The target is a small protein annotated as a formate dehydrogenase, from an unclassified member of the Porticoccaceae. The site combines several helical stretches with a loop, and the binder is an antibody Fv made of heavy and light variable domains.

Target sequence: MSESKLQRLVDMINQIALNMSANGGEQMVADQVAQHLEKFWAPPMKALITQQPLGVDIGLTPIAQIAVQSLLKIQQAKLD

Starting design: VH: EVQLVQSGAEVKKPGASVKVSCKASGYTFTEYFIYWVRQAPGQGLEWIGEILPYFDETNFNEKFKSRATLTVDTSTSTAYLELSSLRSEDTAVYYCARKGFFSYWGQGTLVTVSS VL: DIQMTQSPSSLSASVGDRVTITCKASQNIRNDLAWFQQKPGKAPKGLIRSASTLLSGVPSRFSGSGSGTDFTLTISSLQPEDFATYYCQQGYTFPLTFGQGTKVEIK

The predicted pose of the binder on its target:
């Protein structure tokens, strides 16, 4: 059975956030996760995760949700 | 320059299908959602759905989900909307647009459904 | 579905006027609200995203405000090229929905 691409990305972000959870407070961890995604994820992966409507629950943990919003802000600041 | 160029006007009979193309240029096609919107004559805008070309990920307005198919051809940087089982109320201008931080729209494709 | 209701449906104004258009969502959409401009026979053009952020190339006379359910588009000094129909659009949940439009006409 195939998994959706979105669900695979959600699972990856949740695991990354869990792995970093001891680094500090929620916002600090979320920012570190966002910077990791920005540096290492391909642009289409970032587009898929950041362009979901805010009112749709895709299964992100609270820290992961904050991280995706931080990533969106990073991408918005890069507009030409 | 970002451009979205759509296929020409279509005249169809009820029950037929139509396939509208949207050729993108001036940006990396695979990295942005393309969404489709229609506008009946003298009326407002109605969202049909969206597709992310890299992953073929789609989201649909449930109103259209059973009749609409969104596809892409990444080798030609072209998105397609196919709408089946056409009715007269499907008469509209159909637009493609790039979702994201710069709002770019195709010129529109008039689809006329008449018996 | 989230219904988007614009007010007024149409208005007449003169060049130089301050124009205000409102958009009301049937439920809380936080700030996930965009504004579009459309001229007759043309595709819509994006103006504002996230309720208040101007898109690149949009003149600074356009501004947006609001959050939750009540949103406003303001044109501080109307220019000849601004006579058009304006639409709001929520992106908070599927299906994405538009307001019915506000036509701005020459007085």
């Amino acid at each position: 059975m195939s998994e959706s691409k979105l669900q695979r990305l959600v699972d990856m972000i949740n695991q990354i956030a869990l792995n970093m959870s001891a680094n500090g407070g929620e916002q600090m961890v979320a920012d570190q996760v966002a910077q990791h995604l920005e540096k290492f994820w391909a642009p289409p992966m970032k587009a898929l995760i950041t362009q979901q409507p805010l009112g749709v629950d895709i299964g992100l943990t609270p820290i992961a949700q904050i991280a995706v919003q931080s990533l969106l802000k990073i991408q918005q600041a890069k507009l030409d | 320059e970002v451009q979205l160029v759509q296929s020409g006007a279509e005249v169809k009979k009820p029950g037929a299908s139509v396939k509208v193309s949207c050729k993108a240029s001036g940006y990396t096609f695979t990295e942005y959602f393309i969404y489709w919107v229609r506008q009946a004559p003298g009326q407002g805008l109605e969202w049909i759905g969206e597709i992310l070309p890299y992953f073929d990920e789609t989201n649909f307005n449930e109103k259209f989900k059973s009749r609409a198919t969104l596809t892409v051809d990444t080798s030609t940087s072209t998105a397609y909307l196919e709408l089946s089982s056409l009715r007269s109320e499907d008469t509209a201008v159909y637009y493609c647009a790039r979702k994201g931080f710069f709002s770019y729209w195709g010129q529109g494709t008039l689809v006329t459904v008449s018996s | 579905d989230i219904q988007m209701t614009q007010s007024p449906s149409s208005l007449s104004a003169s060049v130089g006027d301050r124009v205000t258009i409102t958009c009301k969502a049937s439920q809380n959409i936080r700030n996930d609200l965009a504004w579009f401009q459309q001229k007759p026979g043309k595709a819509p053009k994006g103006l504002i995203r996230s309720a208040s952020t101007l898109l690149s190339g949009v003149p600074s006379r356009f501004s947006g405000s609001g959050s939750g359910t009540d949103f406003t588009l303001t044109i501080s000094s109307l220019q000849p090229e601004d006579f058009a129909t304006y639409y709001c659009q929520q992106g908070y949940t599927f299906p994405l929905t538009f307001g019915q439009g506000t036509k701005v006409e020459i007085k």

All structures and binding effects here are predictions, not measurements, and they may be mistaken. Each round makes one or two replacements in the parent, the best design so far. Antibody residues are marked heavy or light, and all others belong to the target. Numbering runs sequentially along each chain and follows no antibody scheme.

Round 1 changes heavy glutamate 57 to valine and light aspartate 32 to glutamate. Heavy Glu57, in CDR-H2, rests against Leu48, while light Asp32, in CDR-L1, only grazes Leu54. The pair ranks better and becomes the parent. The valine keeps the Leu48 contact, and both light Glu32 and light Arg30 now lie against Leu54. Meanwhile, heavy Phe101 loses Leu72 and Gln75, and heavy Phe102 loses Leu79. Valine may be a better neighbor for leucine than a charged group, and glutamate reaches farther than aspartate, but either could account for the gain.

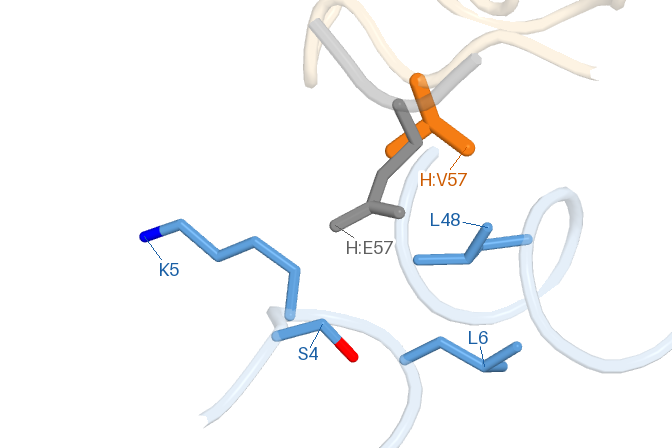
Heavy glutamate 57 to valine near Lys5 and Leu48, with the old side chain gray, the new one orange and target residues blue. Dashes in these pictures mark polar contacts in a single prediction; the discussion ignores those that don't recur across predictions.

Round 2 changes heavy phenylalanine 33 to alanine and light arginine 49 to aspartate. The CDR-H1 phenylalanine sits against Leu48 and Gln51. The arginine, a framework residue, hydrogen-bonds to Gln76 and forms a salt bridge with Asp80. The result is predicted to be strongly deleterious. The variant cannot be placed reliably on the target, so its contacts are unknown. Removing a ring and putting a negative charge near Asp80 are both plausible causes.

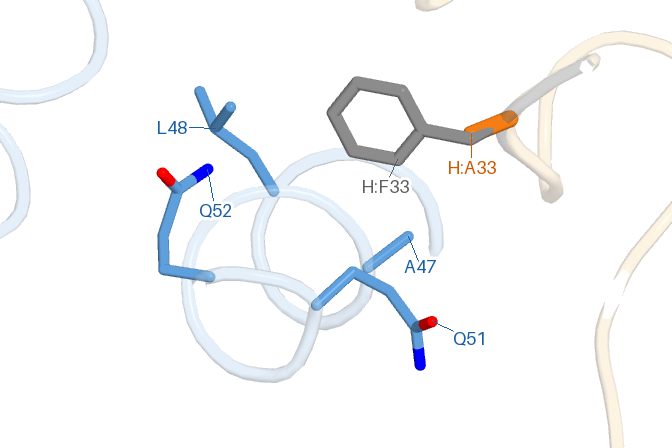
Heavy phenylalanine 33 to alanine, overlaid on the parent's pose beside Leu48 and Gln51.

Round 3 takes heavy phenylalanine 33 to isoleucine and light phenylalanine 94 to leucine. The first ring contacts Leu48 and Gln51, and the second, in CDR-L3, contacts Pro53 and Val56. This design ranks far worse. The leucine retains both partners, but the isoleucine loses Leu48, although it still touches Gln51 and gains a backbone hydrogen bond there. Light Arg49 also lets go of Gln76. Poorer coverage of Leu48 may contribute, though the two replacements cannot be separated.

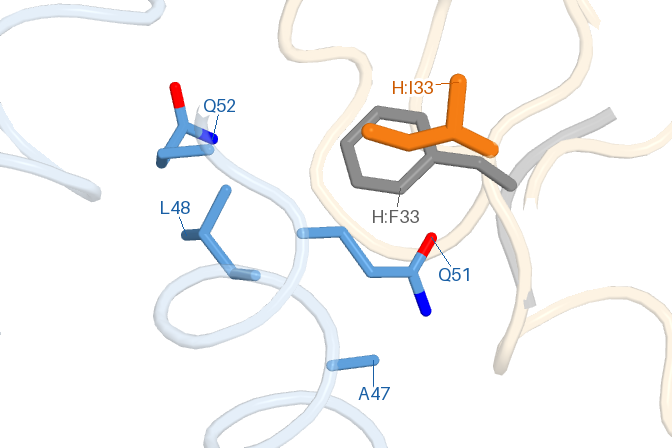
Heavy phenylalanine 33 to isoleucine, with Ala47, Leu48, Gln51 and Gln52.

Round 4 changes heavy glycine 100 to alanine in CDR-H3 and light asparagine 31 to serine in CDR-L1. Neither original residue touches the target consistently. The pair is predicted to boost binding, and both replacements are carried forward. The new residues make no steady contact either, so contacts do not explain the gain. One possibility is that alanine restrains a loop that glycine leaves flexible.

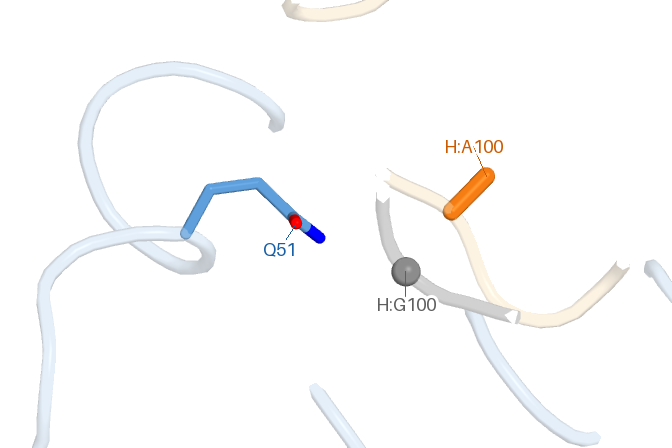
Heavy glycine 100 to alanine, shown with Gln51.

Round 5 changes heavy phenylalanine 101 to threonine, replacing a CDR-H3 ring that leans on Gln76 and Leu79. The replacement is predicted to be beneficial and joins the parent. Threonine keeps only the Leu79 contact. A smaller, more polar side chain may fit beside this helix more comfortably, even though it touches less of the target.

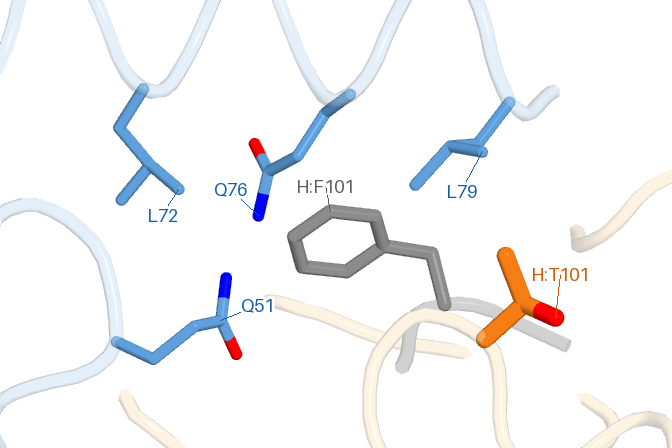
Heavy phenylalanine 101 to threonine, with Leu72, Gln76 and Leu79.

Round 6 changes heavy threonine 30 to aspartate, at a CDR-H1 position that just brushes Pro44. The effect is predicted to be neutral, and the parent stays. Aspartate is similarly peripheral, which probably explains the tolerance, although heavy Tyr32 loses its contact with Leu79.

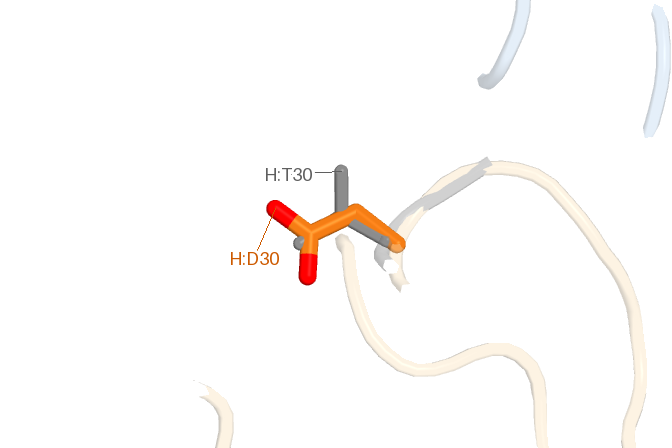
Heavy threonine 30 to aspartate, with no target residue near enough to draw.

Round 7 combines heavy lysine 99 to glutamine with light arginine 30 to lysine. The CDR-H3 lysine donates a hydrogen bond to the backbone of Gln51, and the CDR-L1 arginine lies against Leu54. Together they are predicted to diminish binding. Light Lys30 preserves the Leu54 contact, whereas heavy Gln99 hardly reaches Gln51. The missing hydrogen bond is the more visible suspect, but it is not tested alone.

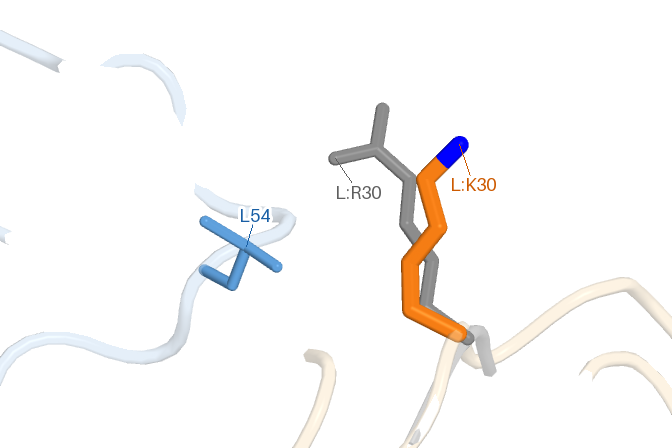
Light arginine 30 to lysine beside Leu54.

Round 8 revisits those partners of Gln51 and Leu54, changing heavy lysine 99 to arginine and light arginine 30 to glycine. The variant ranks far below the parent. Heavy Arg99 still bonds to the Gln51 backbone, but light Gly30 has no lasting contact. Keeping that bond is evidently not enough. The cost could come from uncovering Leu54, loosening CDR-L1 or accommodating the bulkier arginine.

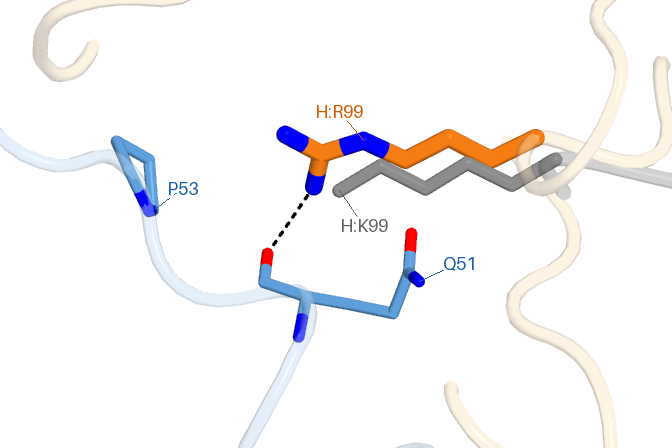
Heavy lysine 99 to arginine, with Gln51 and Pro53.

Round 9 changes light tyrosine 92 to lysine. This CDR-L3 tyrosine nestles against Leu54 and Gly55, and its backbone hydrogen-bonds to that of Gly55. Predicted binding diminishes sharply, and no trustworthy bound arrangement emerges. Here a single replacement is responsible, suggesting that a flexible, charged chain cannot stand in for the broad ring against the target's loop.

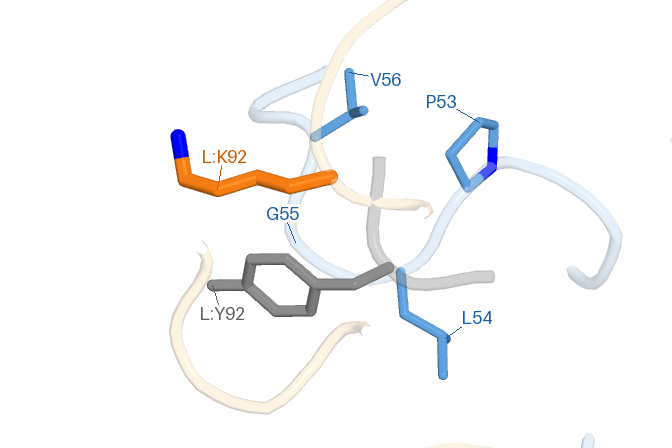
Light tyrosine 92 to lysine, with the loop from Pro53 to Val56.

Round 10 moves next door, changing light threonine 93 to isoleucine. The threonine makes only glancing contact with Pro53, Gly55 and Val56. The design ranks about level with the parent and is not kept. Isoleucine settles against Gly55, but that added contact seems to be worth little.

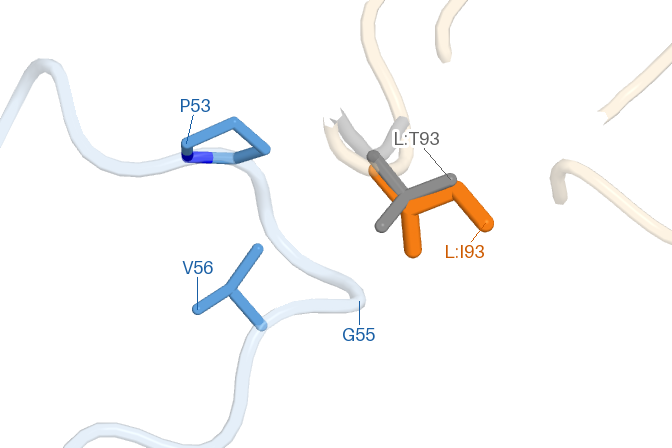
Light threonine 93 to isoleucine near Pro53, Gly55 and Val56.

Round 11 pairs light arginine 49 to threonine with light phenylalanine 94 to leucine. The arginine engages Gln76 and Asp80, and the phenylalanine covers Pro53 and Val56. The combination is predicted to be highly deleterious. Threonine makes no stable contact, and leucine holds only Pro53. New contacts from heavy Leu52 to Ala47 and heavy Ala100 to Leu79 do not compensate. The lost polar interactions and the smaller hydrophobic surface may both matter.

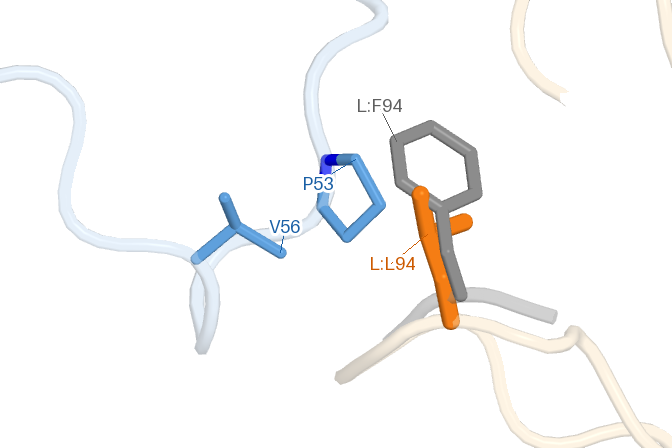
Light phenylalanine 94 to leucine, with Pro53 and Val56.

Round 12 changes heavy threonine 101 to aspartate, where the threonine touches Leu79. This is predicted to be neutral, so threonine remains. Aspartate makes the same contact, consistent with a position that suits small polar residues and tolerates a negative charge.

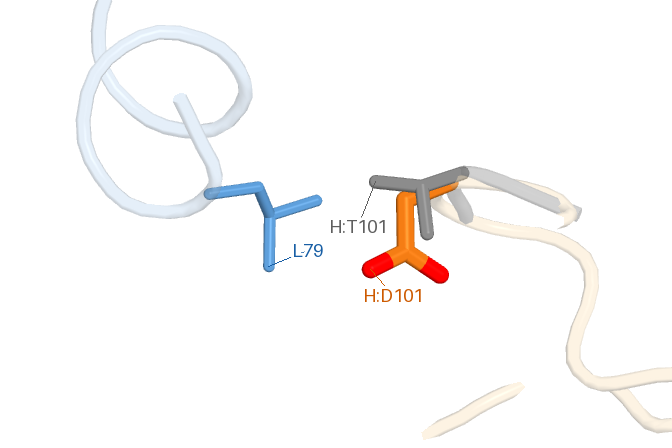
Heavy threonine 101 to aspartate beside Leu79.

Round 13 changes heavy phenylalanine 55 to leucine and light tyrosine 92 to glutamate. The CDR-H2 phenylalanine spans Lys5, Pro44, Met45 and Leu48, while the tyrosine covers Leu54 and Gly55. The design ranks much worse. Leucine keeps Pro44 and Leu48, loses Met45 and trades its packing against Lys5 for a backbone hydrogen bond. Glutamate retains the Gly55 interactions but gives up Leu54. Reduced packing at either patch could explain the drop.

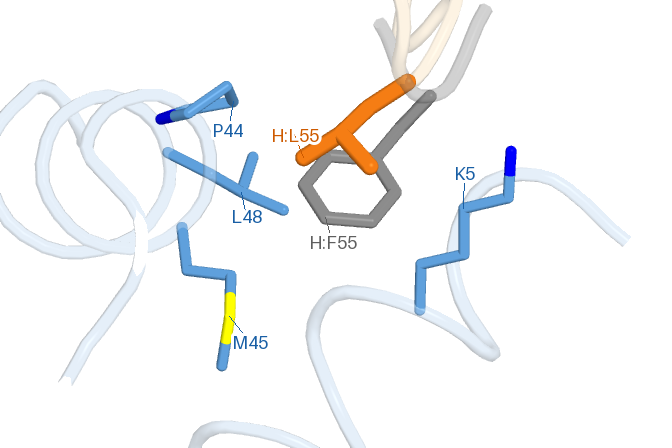
Heavy phenylalanine 55 to leucine among Lys5, Pro44, Met45 and Leu48.

Round 14 takes heavy tyrosine 32 to valine and light tyrosine 92 to arginine. The former, in CDR-H1, touches Leu79, and the latter Leu54 and Gly55. The pair is predicted to diminish binding greatly. Valine loses steady contact with the target, and arginine holds only Gly55, backbone bond included. Light Arg30 also leaves Leu54, although light Glu32 gains a hydrogen bond to that residue's backbone. Lost aromatic packing is again a likely cost.

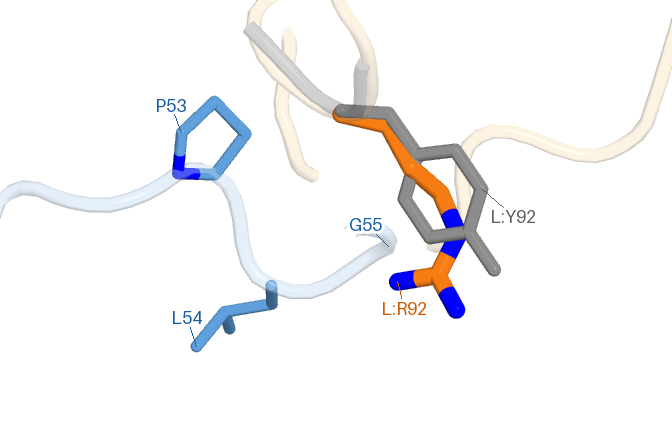
Light tyrosine 92 to arginine, with Pro53, Leu54 and Gly55.

Round 15 changes heavy tyrosine 54 to serine and light tyrosine 92 to asparagine. The heavy tyrosine, in CDR-H2, rests on Pro44, and the light one on Leu54 and Gly55. The variant ranks far worse. Serine still touches Pro44, and asparagine adds a hydrogen bond to the Gly55 backbone. However, asparagine no longer covers Leu54, and light Phe94 loses Val56. Extra hydrogen bonding appears unable to make up for the missing rings.

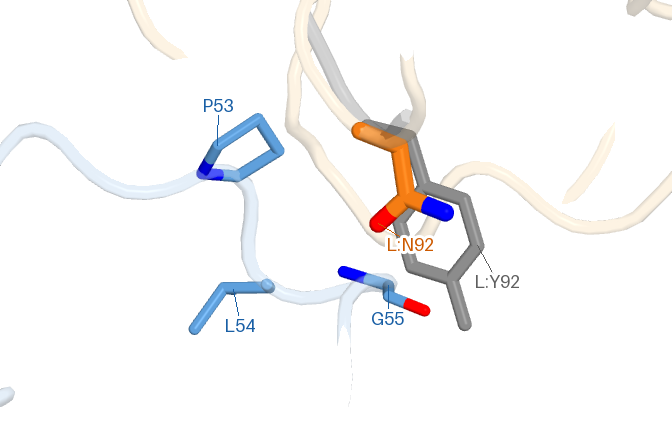
Light tyrosine 92 to asparagine near Pro53, Leu54 and Gly55.

The best design overall is the parent established in round 5. It carries heavy Val57, heavy Ala100, heavy Thr101, light Ser31 and light Glu32. It ranks far better than the start, and its interface is predicted with confidence.

Final design: VH: EVQLVQSGAEVKKPGASVKVSCKASGYTFTEYFIYWVRQAPGQGLEWIGEILPYFDVTNFNEKFKSRATLTVDTSTSTAYLELSSLRSEDTAVYYCARKATFSYWGQGTLVTVSS VL: DIQMTQSPSSLSASVGDRVTITCKASQNIRSELAWFQQKPGKAPKGLIRSASTLLSGVPSRFSGSGSGTDFTLTISSLQPEDFATYYCQQGYTFPLTFGQGTKVEIK

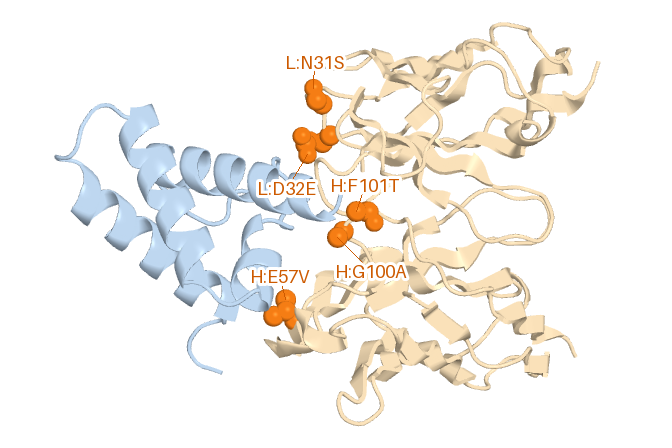
The whole final complex, with the target pale blue, the binder pale orange and side chains that differ from the start as orange spheres.

The predictions favor a binder that covers two largely hydrophobic patches. On the loop from Pro53 to Val56, the clearest preference is for light Tyr92. Every variant with a charged or small polar residue there ranks far worse, even when the backbone bond to Gly55 survives. Light Phe94 and the long side chains of light Arg30 and light Glu32 complete that patch. Around Pro44 and Leu48, the favored design presents the rings of heavy Phe33, heavy Tyr54 and heavy Phe55, alongside nonpolar heavy Val57. It also keeps two positively charged anchors, heavy Lys99 for the Gln51 backbone and light Arg49 for Gln76 and Asp80. Apart from light Tyr92, these preferences rest on paired replacements and are less certain individually.

Beside Leu79, the predictions prefer a small polar residue to phenylalanine at heavy position 101, while the replacements tried at heavy 30 and light 93 make little difference. They argue against shrinking the rings over the two patches, removing the charged anchors or trading coverage of Leu54 for extra hydrogen bonds.